# Side-chain replacements in a minibinder against a DUF7344 protein

The target is a DUF7344 domain-containing protein from Halobacteria. Its site brings together helices and loops from both ends of the chain, with a mixture of hydrophobic and polar side chains.

Target sequence: MLDSSTLFDLLGERNRRRLLLLLCEEESVTVPDGLRTRGATAREDSGALGANPEDERGSDQLTLRLRHCHLPKLEEEGLVRWDREAGTVTRGPRFASVEPALELIAANPEKFPGDLL

Starting design, a helical minibinder of 93 residues: MEEEEERKIIKELLKERERRKKAYIEYFKKNGVEKKVEEYFRDIDELLKELIKKSPNPAEAAKLFLAIFIASMNLLLEEEGLSVEDFERYRNR

This is the structural model for those sequences.
Amino acid sequence: MLDSSTLFDLLGERNRRRLLLLLCEEESVTVPDGLRTRGATAREDSGALGANPEDERGSDQLTLRLRHCHLPKLEEEGLVRWDREAGTVTRGPRFASVEPALELIAANPEKFPGDLL
Amino acid sequence: MEEEEERKIIKELLKERERRKKAYIEYFKKNGVEKKVEEYFRDIDELLKELIKKSPNPAEAAKLFLAIFIASMNLLLEEEGLSVEDFERYRNR
Repeated sequence: MLDSSTLFDLLGERNRRRLLLLLCEEESVTVPDGLRTRGATAREDSGALGANPEDERGSDQLTLRLRHCHLPKLEEEGLVRWDREAGTVTRGPRFASVEPALELIAANPEKFPGDLL
Repeated sequence: MEEEEERKIIKELLKERERRKKAYIEYFKKNGVEKKVEEYFRDIDELLKELIKKSPNPAEAAKLFLAIFIASMNLLLEEEGLSVEDFERYRNR
């Protein structure tokens, strides 16, 4: 059972939002590689920002936060399944209950701030 | 009985959304950055109504929508140079 305070915490962080949106279109996402193109969708290589040395340090911190904070939170709520050894994330048993909302948001990007997605 | 509990949950979520919407509008106006906030709220209300109708679990979907609404408004605050922490203190006054 998800309350609004828990969802606010989960969705207040950009990488958790982005991962859930990617899972609407992908059967699995490799972490951190599938999230390395910060600020762009994984399907648009022209938006990749990972070549900067500062981005490399940010990517290392992203990996640590994904493994120790973000993925455990999403897994605990049943939104994702995380194969820690393979480094892959798939939809969890509760994902279907939030998927229509995620899809509606993704279909209406002009109605939300650009940094949300 | 389960429908009654679900209806109660949705009603409380809608009340909380209205409370937060009013607080954001007041704060944006107080700080002179009222831009398209009212347009966002009208469009978001229509999306929420559509979501509640279509979702197999309307209460869970409404919870997610409220969280996305809050994240969106906080991003707009930050884009205008306003502190989310200061806004939360204002809202809880």

All structures and effects on binding here are computed estimates, untested by experiment. Each mutant is made from the best design so far, initially the starting design, and compared with it. Replacements carry forward only where stated.

## 1. K15A+S72T

What is the expected affinity change for K15A+S72T?

Prediction: A decrease. In the starting binder, Ser72 on helix 3 rests against target Pro113, while Lys15 on helix 1 has no stable contact. Threonine's extra methyl group might crowd the proline, but the mutant cannot be placed reliably on the target, so the cause remains uncertain.

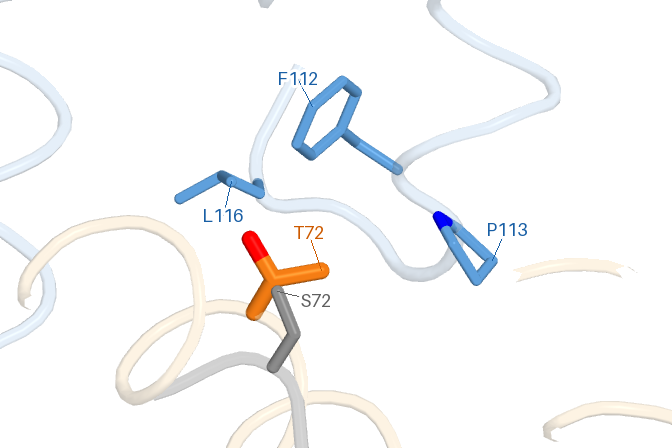
S72T near target Phe112, Pro113 and Leu116, with the old side chain gray, the new one orange and target residues blue. Only one of the repeated predictions is pictured each time, with dashes for its possible hydrogen bonds; the text counts only contacts that most of the models share.

## 2. I70L+L75S

How is I70L+L75S predicted to affect complex formation?

Prediction: It is strongly favoured, and both replacements carry forward. On binder helix 3, position 70 touches target Phe8 either way. Binder Leu75 lies against target Pro113, Asp115 and Leu116, whereas Ser75 meets Gly114 and hydrogen-bonds to the Asp115 backbone. A small hydroxyl group plausibly suits this loop's exposed backbone, although neither replacement is tested alone and other contacts also shift.

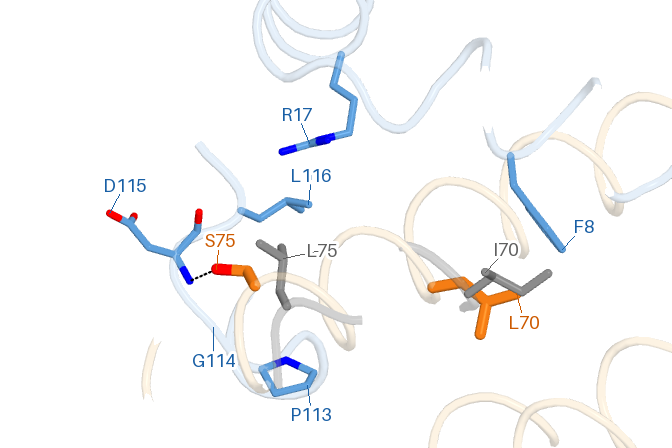
I70L+L75S with target Phe8, Arg17 and the loop from Pro113 to Leu116.

## 3. F65L+L70I

Would F65L+L70I be expected to bind any differently from the best design so far?

Prediction: No, essentially no differently. On binder helix 3, Leu65 keeps phenylalanine's contacts with target Ile105 and Phe112 but gives up Ala101 and Leu104. Binder Ile70 still meets target Phe8. That isoleucine can return without evident cost hints that Ser75 matters more in mutant 2.

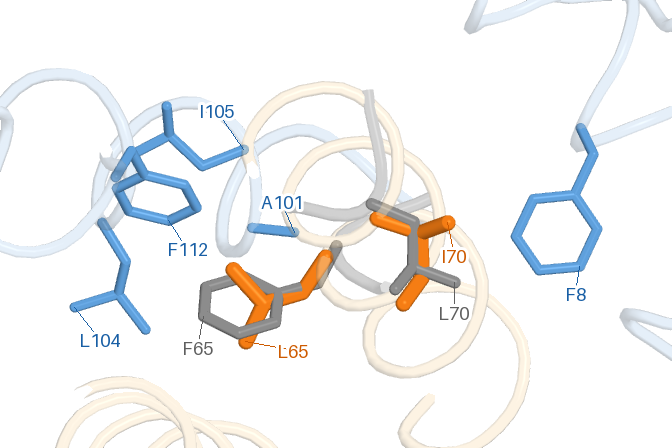
F65L+L70I with target Phe8, Ala101, Leu104, Ile105 and Phe112.

## 4. Y40T+L64W

What change in affinity is expected from Y40T+L64W?

Prediction: A large decrease. Binder Leu64, on helix 3, nestles among target Leu11, Val98 and Leu102. Tryptophan loses Leu102 while reaching target Leu7, Leu10 and Leu79 and hydrogen-bonding to Ser97. Contacts elsewhere disappear, suggesting that its bulk unsettles the helix. On binder helix 2, Thr40 keeps tyrosine's contact with target Pro113, though it may share the cost.

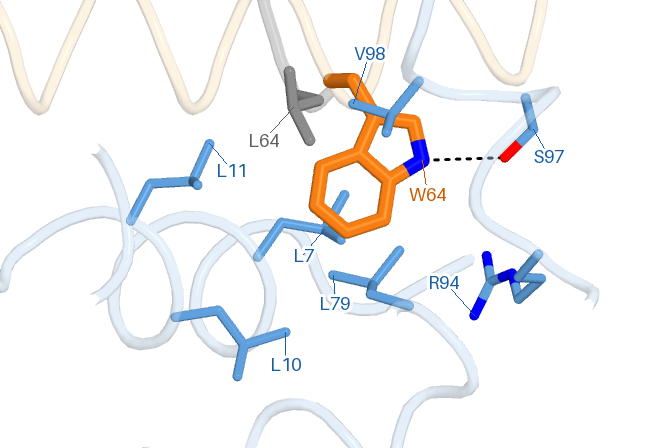
L64W among target Leu7, Leu10, Leu11, Leu79, Ser97 and Val98.

## 5. L70Y+L76F

What outcome would you predict for complex formation with L70Y+L76F?

Prediction: Complex formation is favoured, and both replacements are kept. These helix 3 positions retain their partners, target Phe8 for Tyr70 and target Pro113 for Phe76. Aromatic rings may offer those partners broader surfaces than leucine does. Binder Tyr40 and Leu51 also gain contacts with target Lys111 and Leu104, respectively, so the benefit may be distributed.

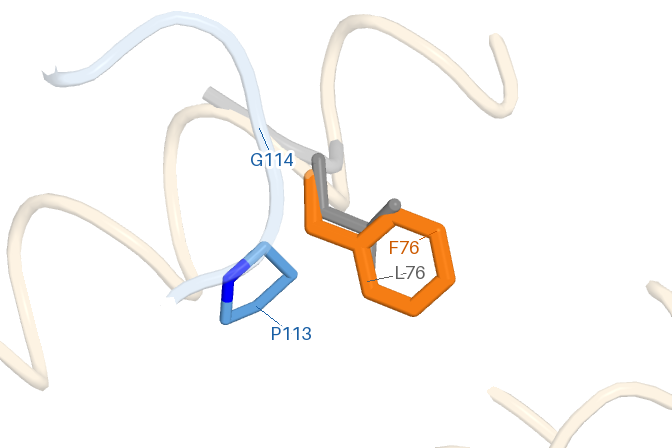
L76F beside target Pro113 and Gly114.

## 6. A61P+A67V

Would A61P+A67V alter the predicted strength of binding?

Prediction: No, not appreciably. Binder position 61, early in helix 3, only grazes the target around Ser97 and Ala101 as either residue. Proline is often tolerated near the start of a helix, which may apply here. Binder Val67 adds target Phe8 to alanine's contacts with Leu7 and Leu11, without a net benefit for the pair.

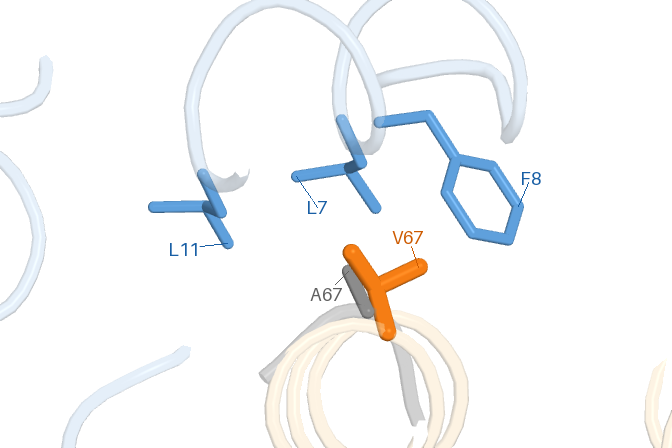
A67V beside target Leu7, Phe8 and Leu11.

## 7. R20F+E60Y

What is the expected affinity change for R20F+E60Y?

Prediction: A decrease. Binder Glu60, on helix 3, forms a salt bridge with target Arg94 and a hydrogen bond to the Leu2 backbone. Tyrosine trades these for wider packing and a hydrogen bond to Arg94, possibly a poor exchange. On binder helix 1, Phe20 loses arginine's faint contact with target Phe8.

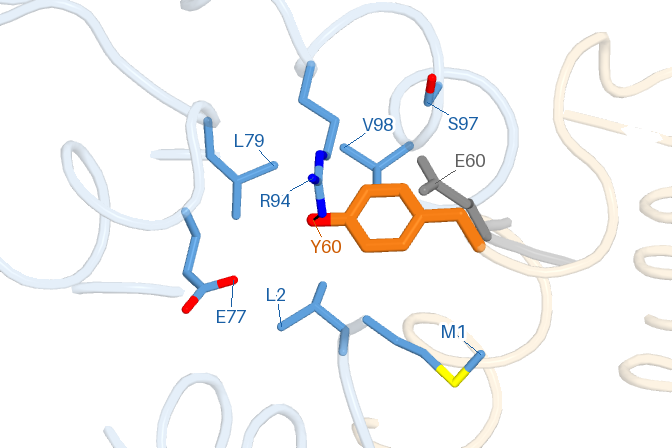
E60Y with target Met1, Leu2, Leu79, Arg94, Ser97 and Val98.

## 8. Y40W+L51A+A67I

How should complex formation respond to Y40W+L51A+A67I in the model?

Prediction: It is strongly disfavoured. Binder Leu51, on helix 2, covers target Pro100, Ala101 and Leu104, but alanine reaches only Ala101. Binder Trp40 keeps target Pro113 and loses Lys111, while Ile67 adds target Phe8. Lost hydrophobic coverage and crowding at position 67 are both plausible causes.

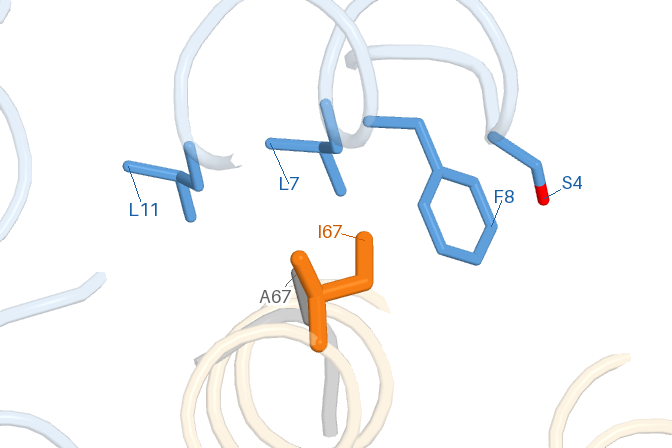
A67I near target Ser4, Leu7, Phe8 and Leu11.

## 9. R20Q+E50A+L64E

Is R20Q+E50A+L64E predicted to bind any differently from the best design so far?

Prediction: Yes, much more weakly. Binder Glu64 touches target Leu7 and Val98 but loses Leu11 and Leu102, and nearby hydrogen bonds to the target's Leu2 backbone vanish. Burying a charge among hydrophobic side chains is the likeliest penalty, since the replacements of binder Arg20 and Glu50 remove only marginal contacts.

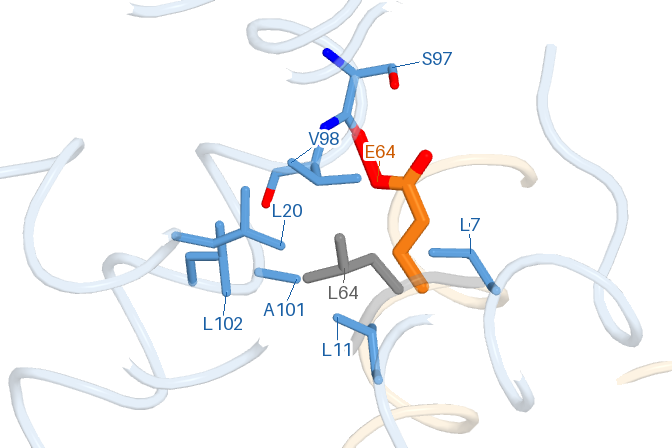
L64E among target Leu7, Leu11, Val98 and Leu102.

## 10. D43Y+L47K+L64Y

What happens to the expected affinity with D43Y+L47K+L64Y?

Prediction: It decreases. Like tryptophan, binder Tyr64 reaches target Leu79 and Ser97 but loses Leu102, suggesting that a large ring fits poorly here. On binder helix 2, Lys47 keeps target Leu104 but loses Asn108 and Lys111, perhaps repelled by the latter. Binder Tyr43 retains target Lys111 and adds Phe112 without rescuing the mutant.

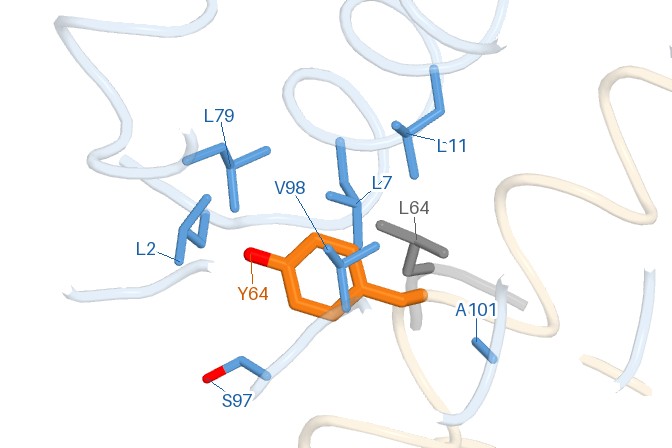
L64Y among target Leu7, Leu11, Leu79, Ser97 and Val98.

## 11. I9L+L47F+A67V

What is the predicted effect of I9L+L47F+A67V on complex formation?

Prediction: It is disfavoured. Binder Phe47 keeps target Leu104, Asn108 and Lys111, Leu9 on helix 1 settles against target Met1, and Val67 adds target Phe8. These local contacts do not explain the decline. Losses elsewhere, including binder Ile44 against target Phe112 and binder Glu60's hydrogen bond to target Leu2, may reflect a shifted fit.

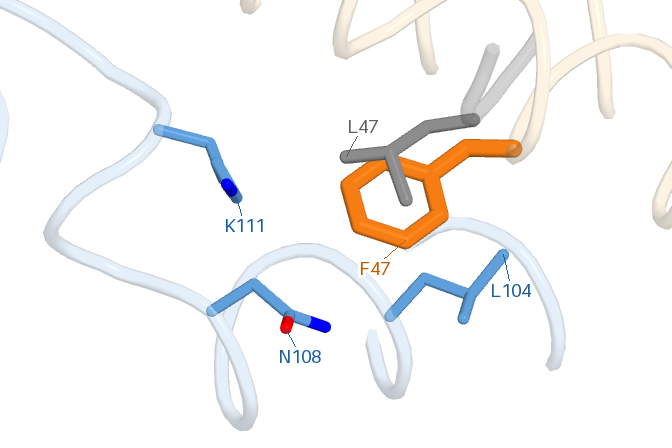
L47F beside target Leu104, Asn108 and Lys111.

## 12. E60K+E79L

Would E60K+E79L change how tightly the modelled binder holds the target?

Prediction: Yes, it binds more weakly. Binder Lys60 puts a positive charge near target Arg94 in place of a salt bridge, and the hydrogen bond to target Leu2 is lost. Repulsion is a reasonable explanation, as position 79, farther along binder helix 3, touches target Gly114 before and after.

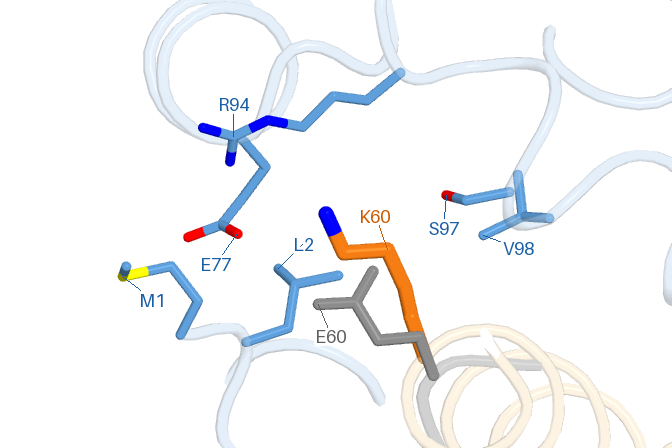
E60K near target Met1, Leu2, Arg94 and Val98.

## 13. F65Y+F76S

What is the expected affinity change for F65Y+F76S?

Prediction: None to speak of. Binder Tyr65 preserves contacts with target Leu104, Ile105 and Phe112, losing Ala101. Binder Ser76 only brushes target Pro113 and Gly114, but binder Phe69 now meets Pro113 and may make up for the missing ring.

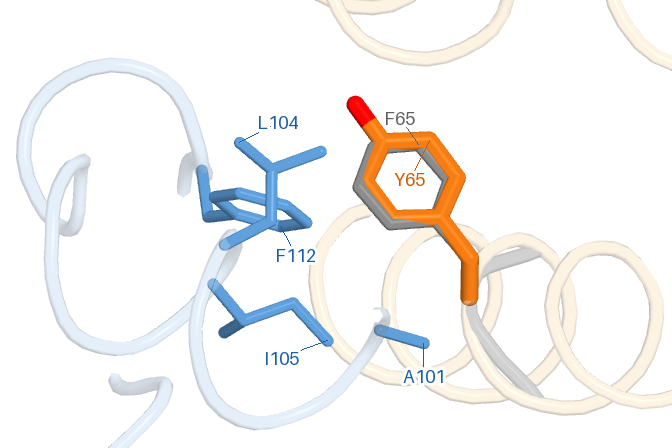
F65Y with target Ala101, Leu104, Ile105 and Phe112.

## 14. Y40F+F76Y

How is Y40F+F76Y predicted to affect complex formation?

Prediction: It leaves complex formation essentially unaffected. Binder Phe40 still lies against target Lys111 and Pro113, and binder Tyr76 against Pro113. One ring loses a hydroxyl group and the other gains one, with the contacts unchanged, so neither hydroxyl appears important.

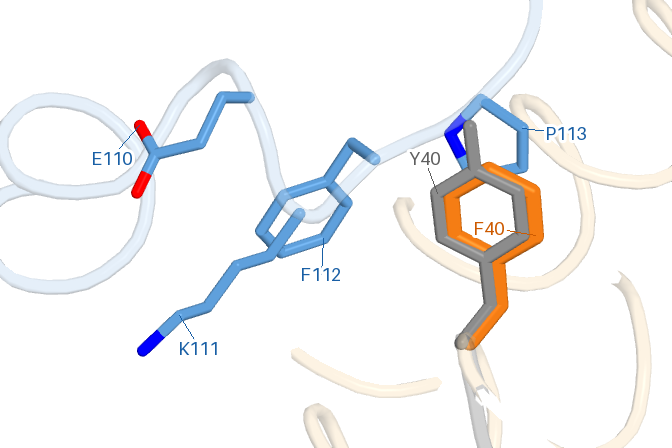
Y40F beside target Glu110, Lys111, Phe112 and Pro113.

## 15. D43E+A71I+E78R

Would D43E+A71I+E78R be expected to bind any differently from the best design so far?

Prediction: Yes, more strongly, and all three replacements carry forward. On binder helix 3, Ala71 touches target Arg17, whereas isoleucine reaches Phe8 and Leu11, plausibly extending the hydrophobic interface. Binder Glu43 keeps aspartate's contact with target Lys111, and position 78 makes no lasting contact either way. Ile71 offers the most visible explanation, but its effect is not isolated.

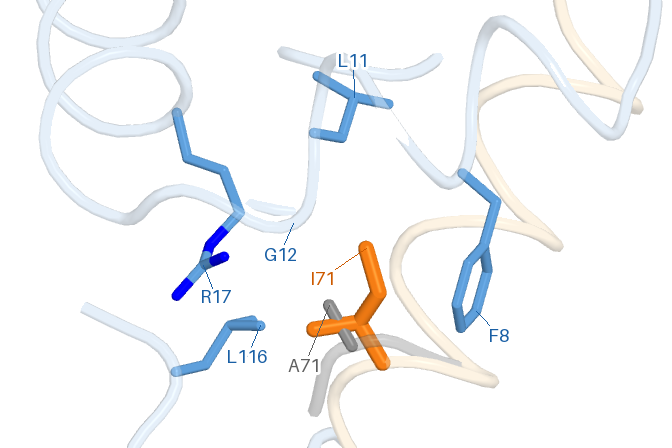
A71I with target Phe8, Leu11, Gly12, Arg17 and Leu116.

## 16. M1P+K63D

What change in affinity is expected from M1P+K63D?

Prediction: A decrease. Binder Lys63, on helix 3, hydrogen-bonds to the backbone of target Leu2 and leans on Leu7. Aspartate keeps only the Leu7 contact, probably because it is shorter and cannot donate that hydrogen bond. The binder's first residue has no persistent target contact in either form.

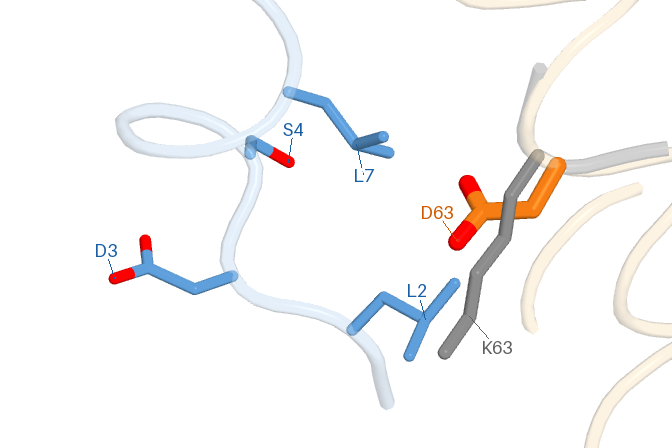
K63D near target Leu2, Asp3, Ser4 and Leu7.

## 17. N57F+F65W

What outcome would you predict for complex formation with N57F+F65W?

Prediction: It is strongly disfavoured. Binder Trp65 retains target Phe112 but loses Leu104 and Ile105. Mutants with leucine or tyrosine here keep Ile105 and are tolerated, so tryptophan may be too large. In the binder loop before helix 3, Phe57 also loses asparagine's contact with target Ser97, which could contribute.

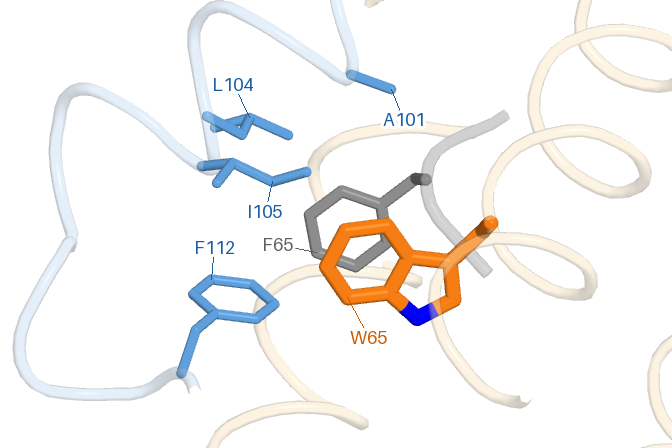
F65W with target Ala101, Leu104, Ile105 and Phe112.

## 18. E60H+K63E

Would E60H+K63E alter the predicted strength of binding?

Prediction: Yes, binding is much weaker. Binder Glu60 and Lys63 both hydrogen-bond to the backbone of target Leu2, and neither replacement does. His60 merely touches target Ser97, losing the hydrogen bond there and the contacts with Met1 and Arg94. Glu63 finds a hydrogen bond to the target's Ser4 backbone, apparently too little to compensate.

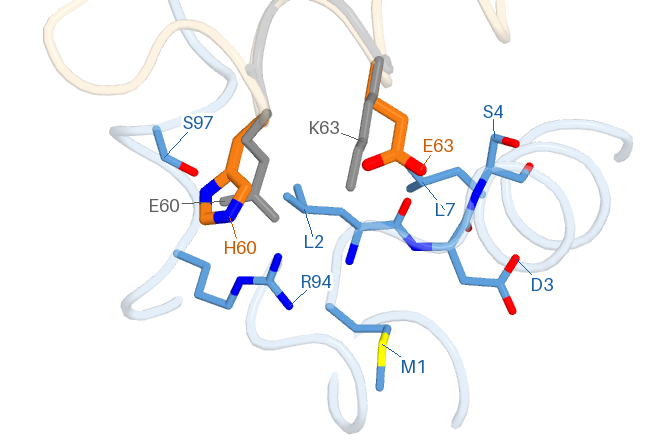
E60H+K63E with target Met1, Leu2, Ser4, Leu7, Arg94 and Ser97.

## The resulting design and what the target wants

Mutant 15 is the best design overall and is predicted to bind far better than the starting design, from which it differs by D43E+I70Y+A71I+L75S+L76F+E78R.

Final sequence: MEEEEERKIIKELLKERERRKKAYIEYFKKNGVEKKVEEYFREIDELLKELIKKSPNPAEAAKLFLAIFYISMNSFLREEGLSVEDFERYRNR

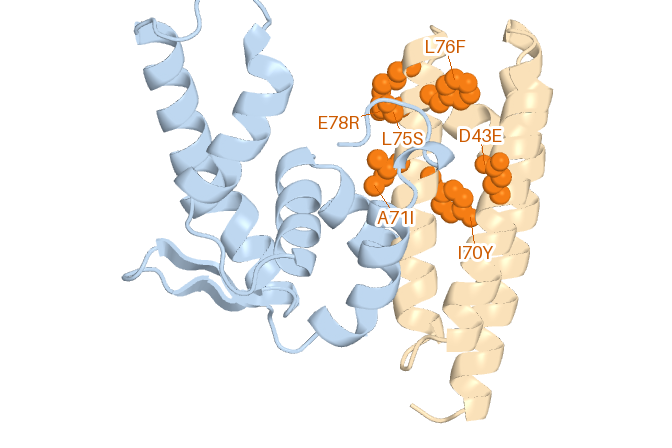
The final complex, with the target pale blue, the binder pale orange and side chains that differ from the start as orange spheres.

Because every mutant combines replacements, preferences at single positions are inferences. The predictions favour a hydrophobic face of moderately sized side chains on binder helix 3. Leu64 sits among target Leu7, Leu11, Val98 and Leu102, Ile68 spans target Leu11, Ile105, Phe112 and Leu116, and Ile71 covers target Phe8 and Leu11. Binder position 65 accepts phenylalanine, leucine or tyrosine against target Ile105 and Phe112. On binder helix 2, the predictions favour leucines at 47 and 51, beside target Leu104, and tyrosine or phenylalanine at 40.

At the edges, they favour polar side chains that engage the target's backbone: binder Glu60 and Lys63 at target Leu2, and binder Ser75 at target Asp115. Binder position 76 appears more permissive.

The predictions argue against a charge or large ring at binder position 64, tryptophan at 65, shortening Leu51, and reversing the charge at 60 or 63. Added bulk appears useful only where it fits without disturbing the hydrophobic core and the backbone hydrogen bonds on either side.